The target is an ESAT-6-like protein from Nocardiaceae.

Target sequence: MLKYGFAELQALAADIKSNEAKLRETHDELKGYVNGLVSQWESGARDNYQAVQAKWDSSHEDLLQVLQTISKVVQDGAIDMQTAEDRNATAWL

Starting minibinder: DDDDDDLVDSYLSVLRSVINQLFDLLDIIRRNDDDDDDDDDVDIIRRALSKIAPVADAQEDLIDLL

Computed backbone of the complex, before any changes:
């Protein structure tokens, strides 16, 4: 029976942090690109874009905050379990 | 033209990877959990999954404007 170990949890937490950073990077790049295009649009279309951009920015930031919490909880959980094992081993001595 | 498609694809590709990682994490929690005490960890992951739909909706709205 295969179970995910502490090393797999730590690797997954690192992967989530990496993708969080990539989401920030690709968001900023796409936003900058679209802002350049929108400057050529009629004012009505530009106003529509600004509403969509605000929705996108808000939902993007909400996702990043939860991902930060998840990577921290997973990382801290793995560290706490390892620390408890070390304390138990020392207590037996 | 090709640049905006690449940037949208890049963002969506990362988003899909995040979805897969969140499901992988749910599998790990369910396999390593003997009881219901880890419901808070599952709730945090479900919150992240619930945040993905508004992001995808905003991306669809953005593509419709382009």

All structures and outcomes here are computed predictions, with no lab measurement behind them.

The first variant makes three mutations in the binder, D3Q+V18I+A56V. D3 lies against target Y33, V18 touches target N19 and L67, and A56 has no steady partner. With these mutations, the binder is predicted to bind more tightly. Q3 keeps the same neighbor, I18 also reaches target L23, and binder Y11 gains a hydrogen bond to target W56. The larger isoleucine may fill a hydrophobic gap, though its effect is not isolated. All three mutations carry forward.

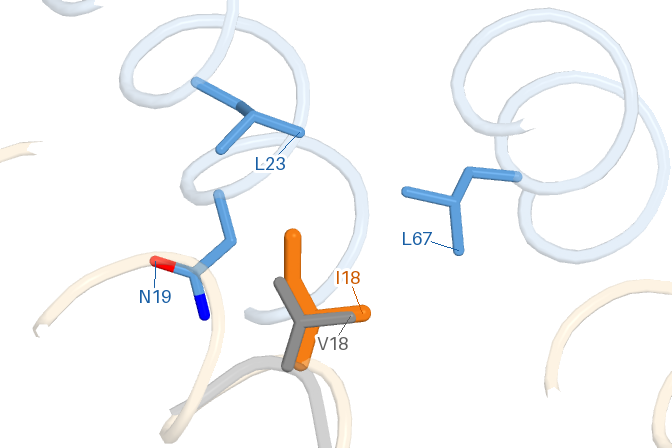
V18I beside target N19, L23 and L67, with the old side chain gray, the new one orange and target residues blue. Only one of the repeated predictions is pictured each time, with dashes for its possible hydrogen bonds; the description keeps to bonds found in a majority of the models.

I44V+R47V alters the binder's second helix, where I44 touches target T69 and I70 and R47 touches target V66. Annotation // I44V+R47V // probably a neutral change, as modelled. V44 loses target T69 but keeps I70, and V47 still meets target V66. Valine seems to preserve enough nonpolar contact. Neither mutation is kept.

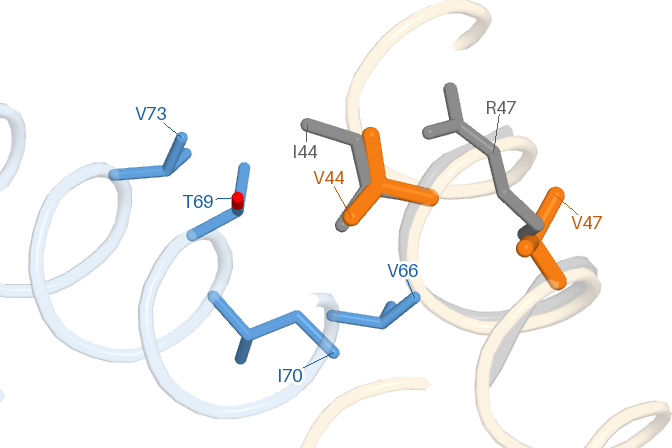
I44V+R47V with target V66, T69, I70 and V73.

In V8I+K51M, the original V8 rests on target L30, and K51 lies along target D62, L63 and V66. Due to this pair, the predicted interaction is severely undermined. Both new residues keep those neighbors, but binder D61 loses its salt bridge to target K55. Removing a positive charge beside target D62 may hurt, as may extra bulk at binder position 8. The pair is dropped.

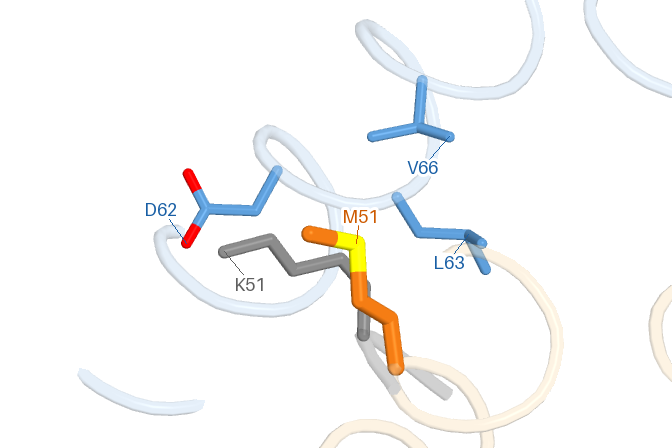
K51M with target D62, L63 and V66.

Q3I+S10R+S17R changes the first helix. Q3 touches target Y33, while the serines only graze target T26 and N19. With these mutations, the binder is predicted to bind far less tightly. R10 forms a salt bridge with target E29, but R17 sits near the positive target K22, and I3 hardly reaches target Y33. Repulsion and lost packing may outweigh the new bridge, and the variant is set aside.

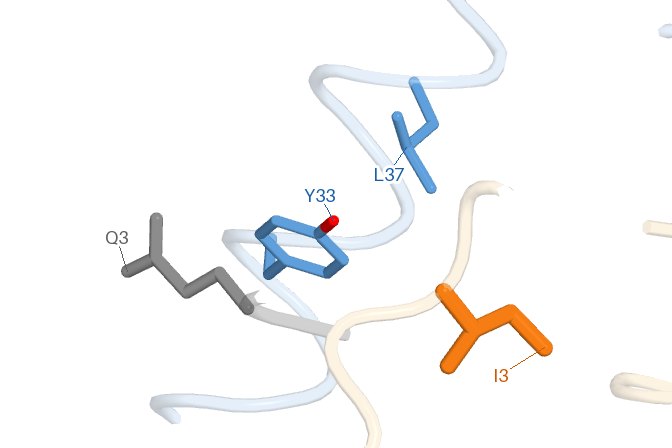
Q3I with target Y33 and L37, the old binder overlaid on the new pose.

Next is I28F+D57P. I28 contacts target E8 and L9, and D57 brushes target K55. Annotation // I28F+D57P // probably a worse binder, by prediction. F28 retains only target L9, and P57 has no steady contact. Proline inside the second helix may distort the backbone, although the phenylalanine could also contribute. Neither is kept.

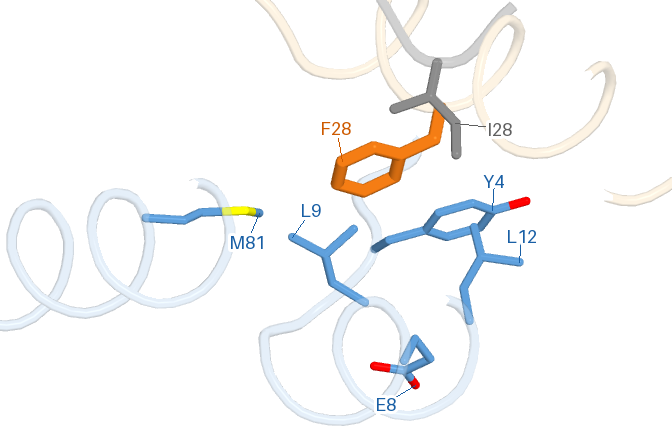
I28F with target Y4, E8, L9, L12 and M81.

V14A+K51L replaces a valine touching target N19, K22 and L23 and the lysine beside target D62, L63 and V66. Due to these mutations, the modelled interaction is weakened, and both are dropped. The smaller A14 loses target N19, while L51 keeps the lysine's neighbors. Both methionine and leucine at binder position 51 appear in losing variants, suggesting that the charge matters, though neither is tested alone.

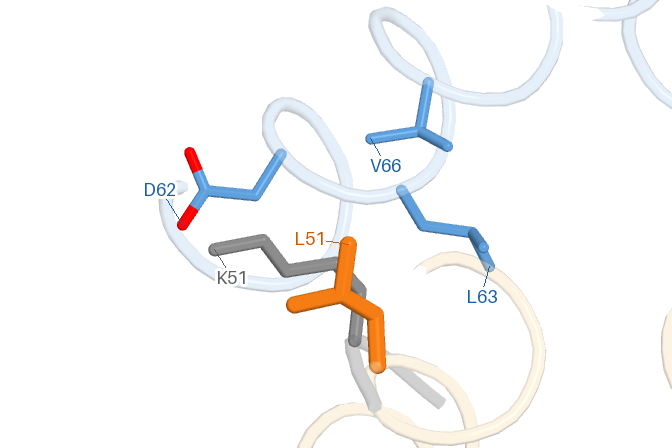
K51L with target D62, L63 and V66.

Q3M+R31V changes the glutamine against target Y33 and an arginine that forms a salt bridge with target E8. With this pair, the binder is expected to bind less tightly. M3 keeps its contact, while V31 trades the bridge for contact with target M1. The lost charge pair is the likelier cause. The variant is discarded.

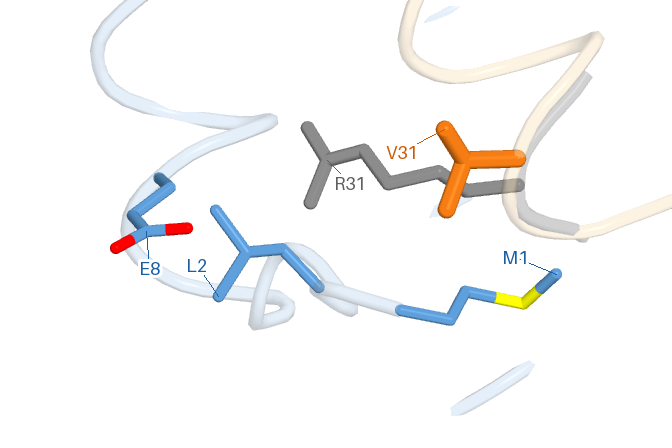
R31V with target M1, L2 and E8.

Q3A+I52P+L65D spans both helices. Q3 touches target Y33, I52 touches target L63, and L65 nestles among target W41, N48, Y49 and V52. Annotation // Q3A+I52P+L65D // predicted to be a much worse binder. The variant cannot be placed reliably on the target, so its contacts are unknown. A proline in mid-helix and an acid in an aromatic patch are both plausible causes. Nothing carries forward.

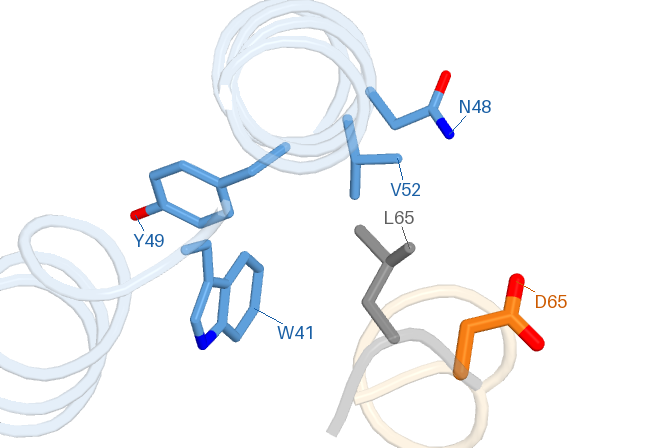
L65D with target W41, N48, Y49 and V52, the variant overlaid on the earlier design's pose.

In R47Y+A58E+L65F, R47 starts against target V66, A58 against target K55 and W56, and L65 in that same aromatic patch. Under these mutations, the predicted interaction is essentially undisturbed. All three positions keep their neighbors. E58 adds a hydrogen bond to target S59, while binder D61 loses its bridge to target K55, so gains and losses may cancel. The best design so far stands.

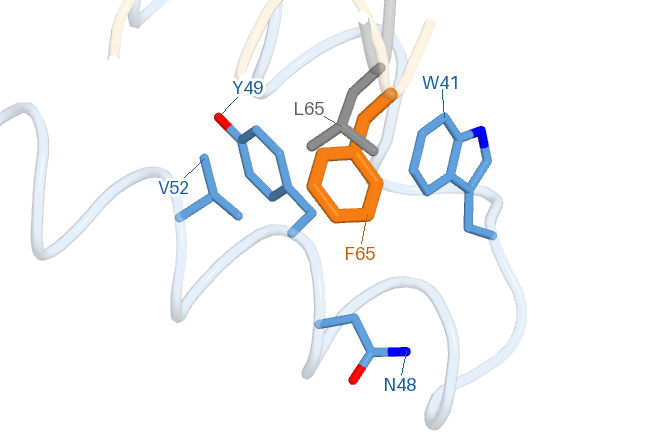
L65F with target W41, N48, Y49 and V52.

D24R+L65R replaces an aspartate that grazes target L12 and the leucine among target W41, N48, Y49 and V52. With the two arginines, the binder is predicted to bind more tightly. R24 settles against target L12 and forms a salt bridge with target E8. R65 keeps only target Y49 and V52, and the backbone of binder L62 gains a hydrogen bond to that tyrosine. Turning a negative charge positive near target E8 probably helps, but the credit cannot be divided. Both mutations are kept.

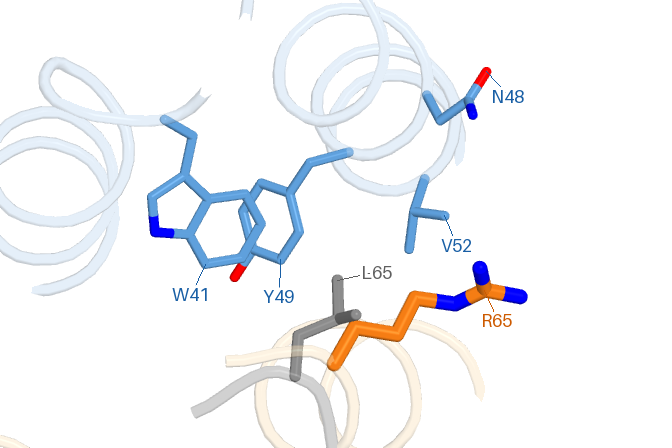
L65R with target W41, N48, Y49 and V52.

S10A+I44E changes a serine that skims target T26 and the isoleucine on target T69 and I70. Due to this pair, the computed interaction is strongly undermined. A10 remains peripheral, while E44 loses target I70. Valine kept that contact in a neutral variant, so a carboxylate probably suits this nonpolar spot poorly. The pair is dropped.

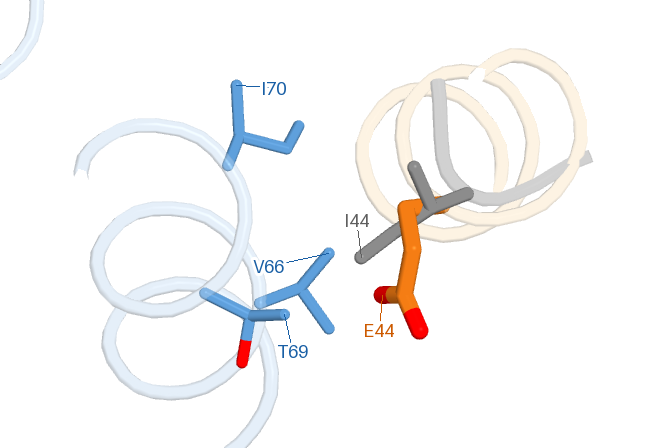
I44E with target V66, T69 and I70.

R65S+L66Q alters the binder's C-terminus. R65 touches target Y49 and V52, and L66 touches target V34, L37 and Y49. Annotation // R65S+L66Q // probably a much worse binder, as modelled. S65 retains only target Y49, Q66 merely brushes target W41, and the backbone hydrogen bond of binder L62 disappears. These polar replacements seem unable to cover the hydrophobic patch, and neither is kept.

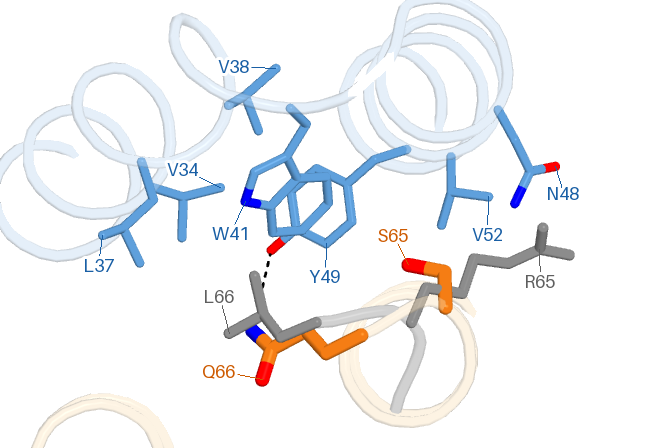
R65S+L66Q with target V34, L37, W41, Y49 and V52.

In I44R+L62F, I44 starts on target T69 and I70, and L62 among target Y49, V52, Q53 and W56. With these mutations, the binder is predicted to bind far less tightly. R44 loses target I70. F62 keeps its neighbors but not the backbone hydrogen bond, and binder Y11 parts from target H60. A charge at binder position 44 again looks unfavorable, though the bulky ring may also shift the fit. The variant is discarded.

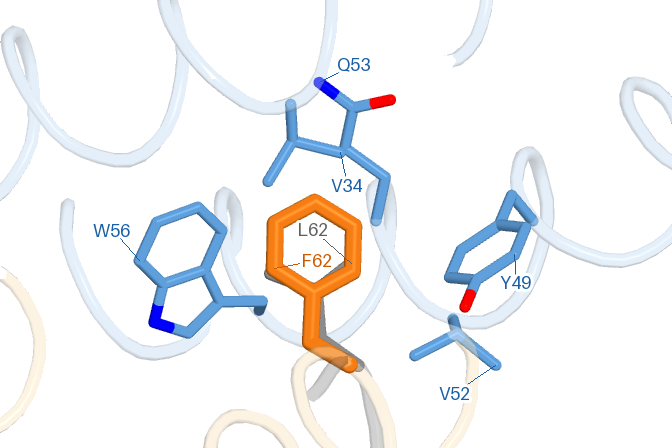
L62F with target V34, Y49, V52, Q53 and W56.

D4V+Q21D returns to the first helix. D4 touches target Y33, while Q21 contacts target L12, D15 and I16 and hydrogen-bonds to target N19 and the D15 backbone. Due to this pair, the predicted interaction is reinforced. V4 stays on target Y33, which gains a hydrogen bond with binder D1. D21 keeps the bond to target N19 but sits near the like-charged target D15, now bridged by binder R24. Valine may suit the aromatic ring better, and the arginine may offset the repulsion. Both mutations carry forward.

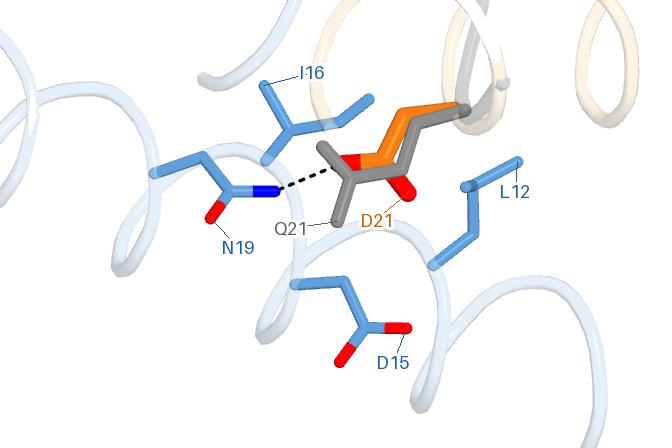
Q21D with target L12, D15, I16 and N19.

L7K+I52T+V55A changes three nonpolar residues. L7 touches target E29, L30 and Y33, I52 touches target L63, and V55 touches target S59 and L63. Annotation // L7K+I52T+V55A // probably a worse binder, by prediction. K7 loses target E29 despite their opposite charges, A55 loses target L63, and T52 keeps its contact. Reduced hydrophobic packing is a likely cause. None is kept.

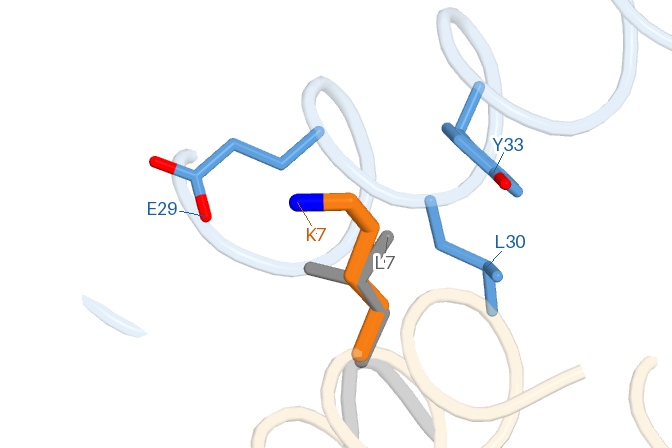
L7K with target E29, L30 and Y33.

L22M+I52T replaces a leucine just within reach of target L67 and I70 and the isoleucine on target L63. Under this pair, the modelled interaction is about as strong as before. M22 now lies against target I16, L67 and I70, and T52 keeps its neighbor. Unless methionine masks a cost, threonine is tolerated, which points to L7K or V55A in the previous variant. The pair is not adopted.

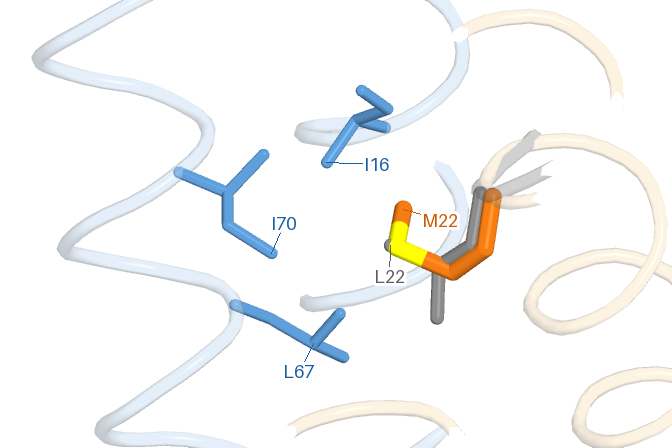
L22M with target I16, L67 and I70.

The best design overall carries D3Q+D4V+V18I+Q21D+D24R+A56V+L65R. Its interface is confidently modelled, and it is predicted to bind far better than the starting design.

Final sequence: DDQVDDLVDSYLSVLRSIINDLFRLLDIIRRNDDDDDDDDDVDIIRRALSKIAPVVDAQEDLIDRL

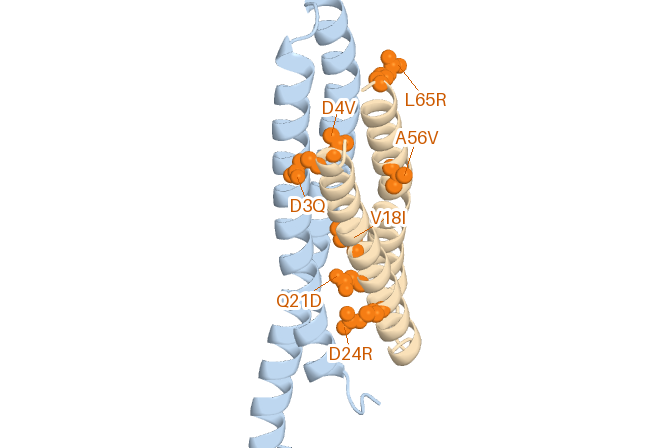
The final complex, with the target pale blue, the binder pale orange and side chains that differ from the start as orange spheres.

Against this target, the predictions favor two helices with a long, mostly nonpolar face. On the binder's first helix, V4 and L7 cover target Y33, V14 and I18 meet target L23, and Y11 hydrogen-bonds to target W56 and H60. On the second, they favor isoleucine or valine at position 44 against target I70, V55 against target L63, and L62 against target Y49 and W56. At the binder's end, they favor a large side chain at 65 and leucine at 66, over target V34, Y49 and V52.

Positive binder residues appear useful beside the target's acids: R24 and R31 near target D15 and E8, and K51 near target D62. The predictions argue against proline within the second helix, either charge at binder position 44, arginine facing target K22, and trimming the nonpolar face. Because every variant combines mutations, each of these preferences remains an inference.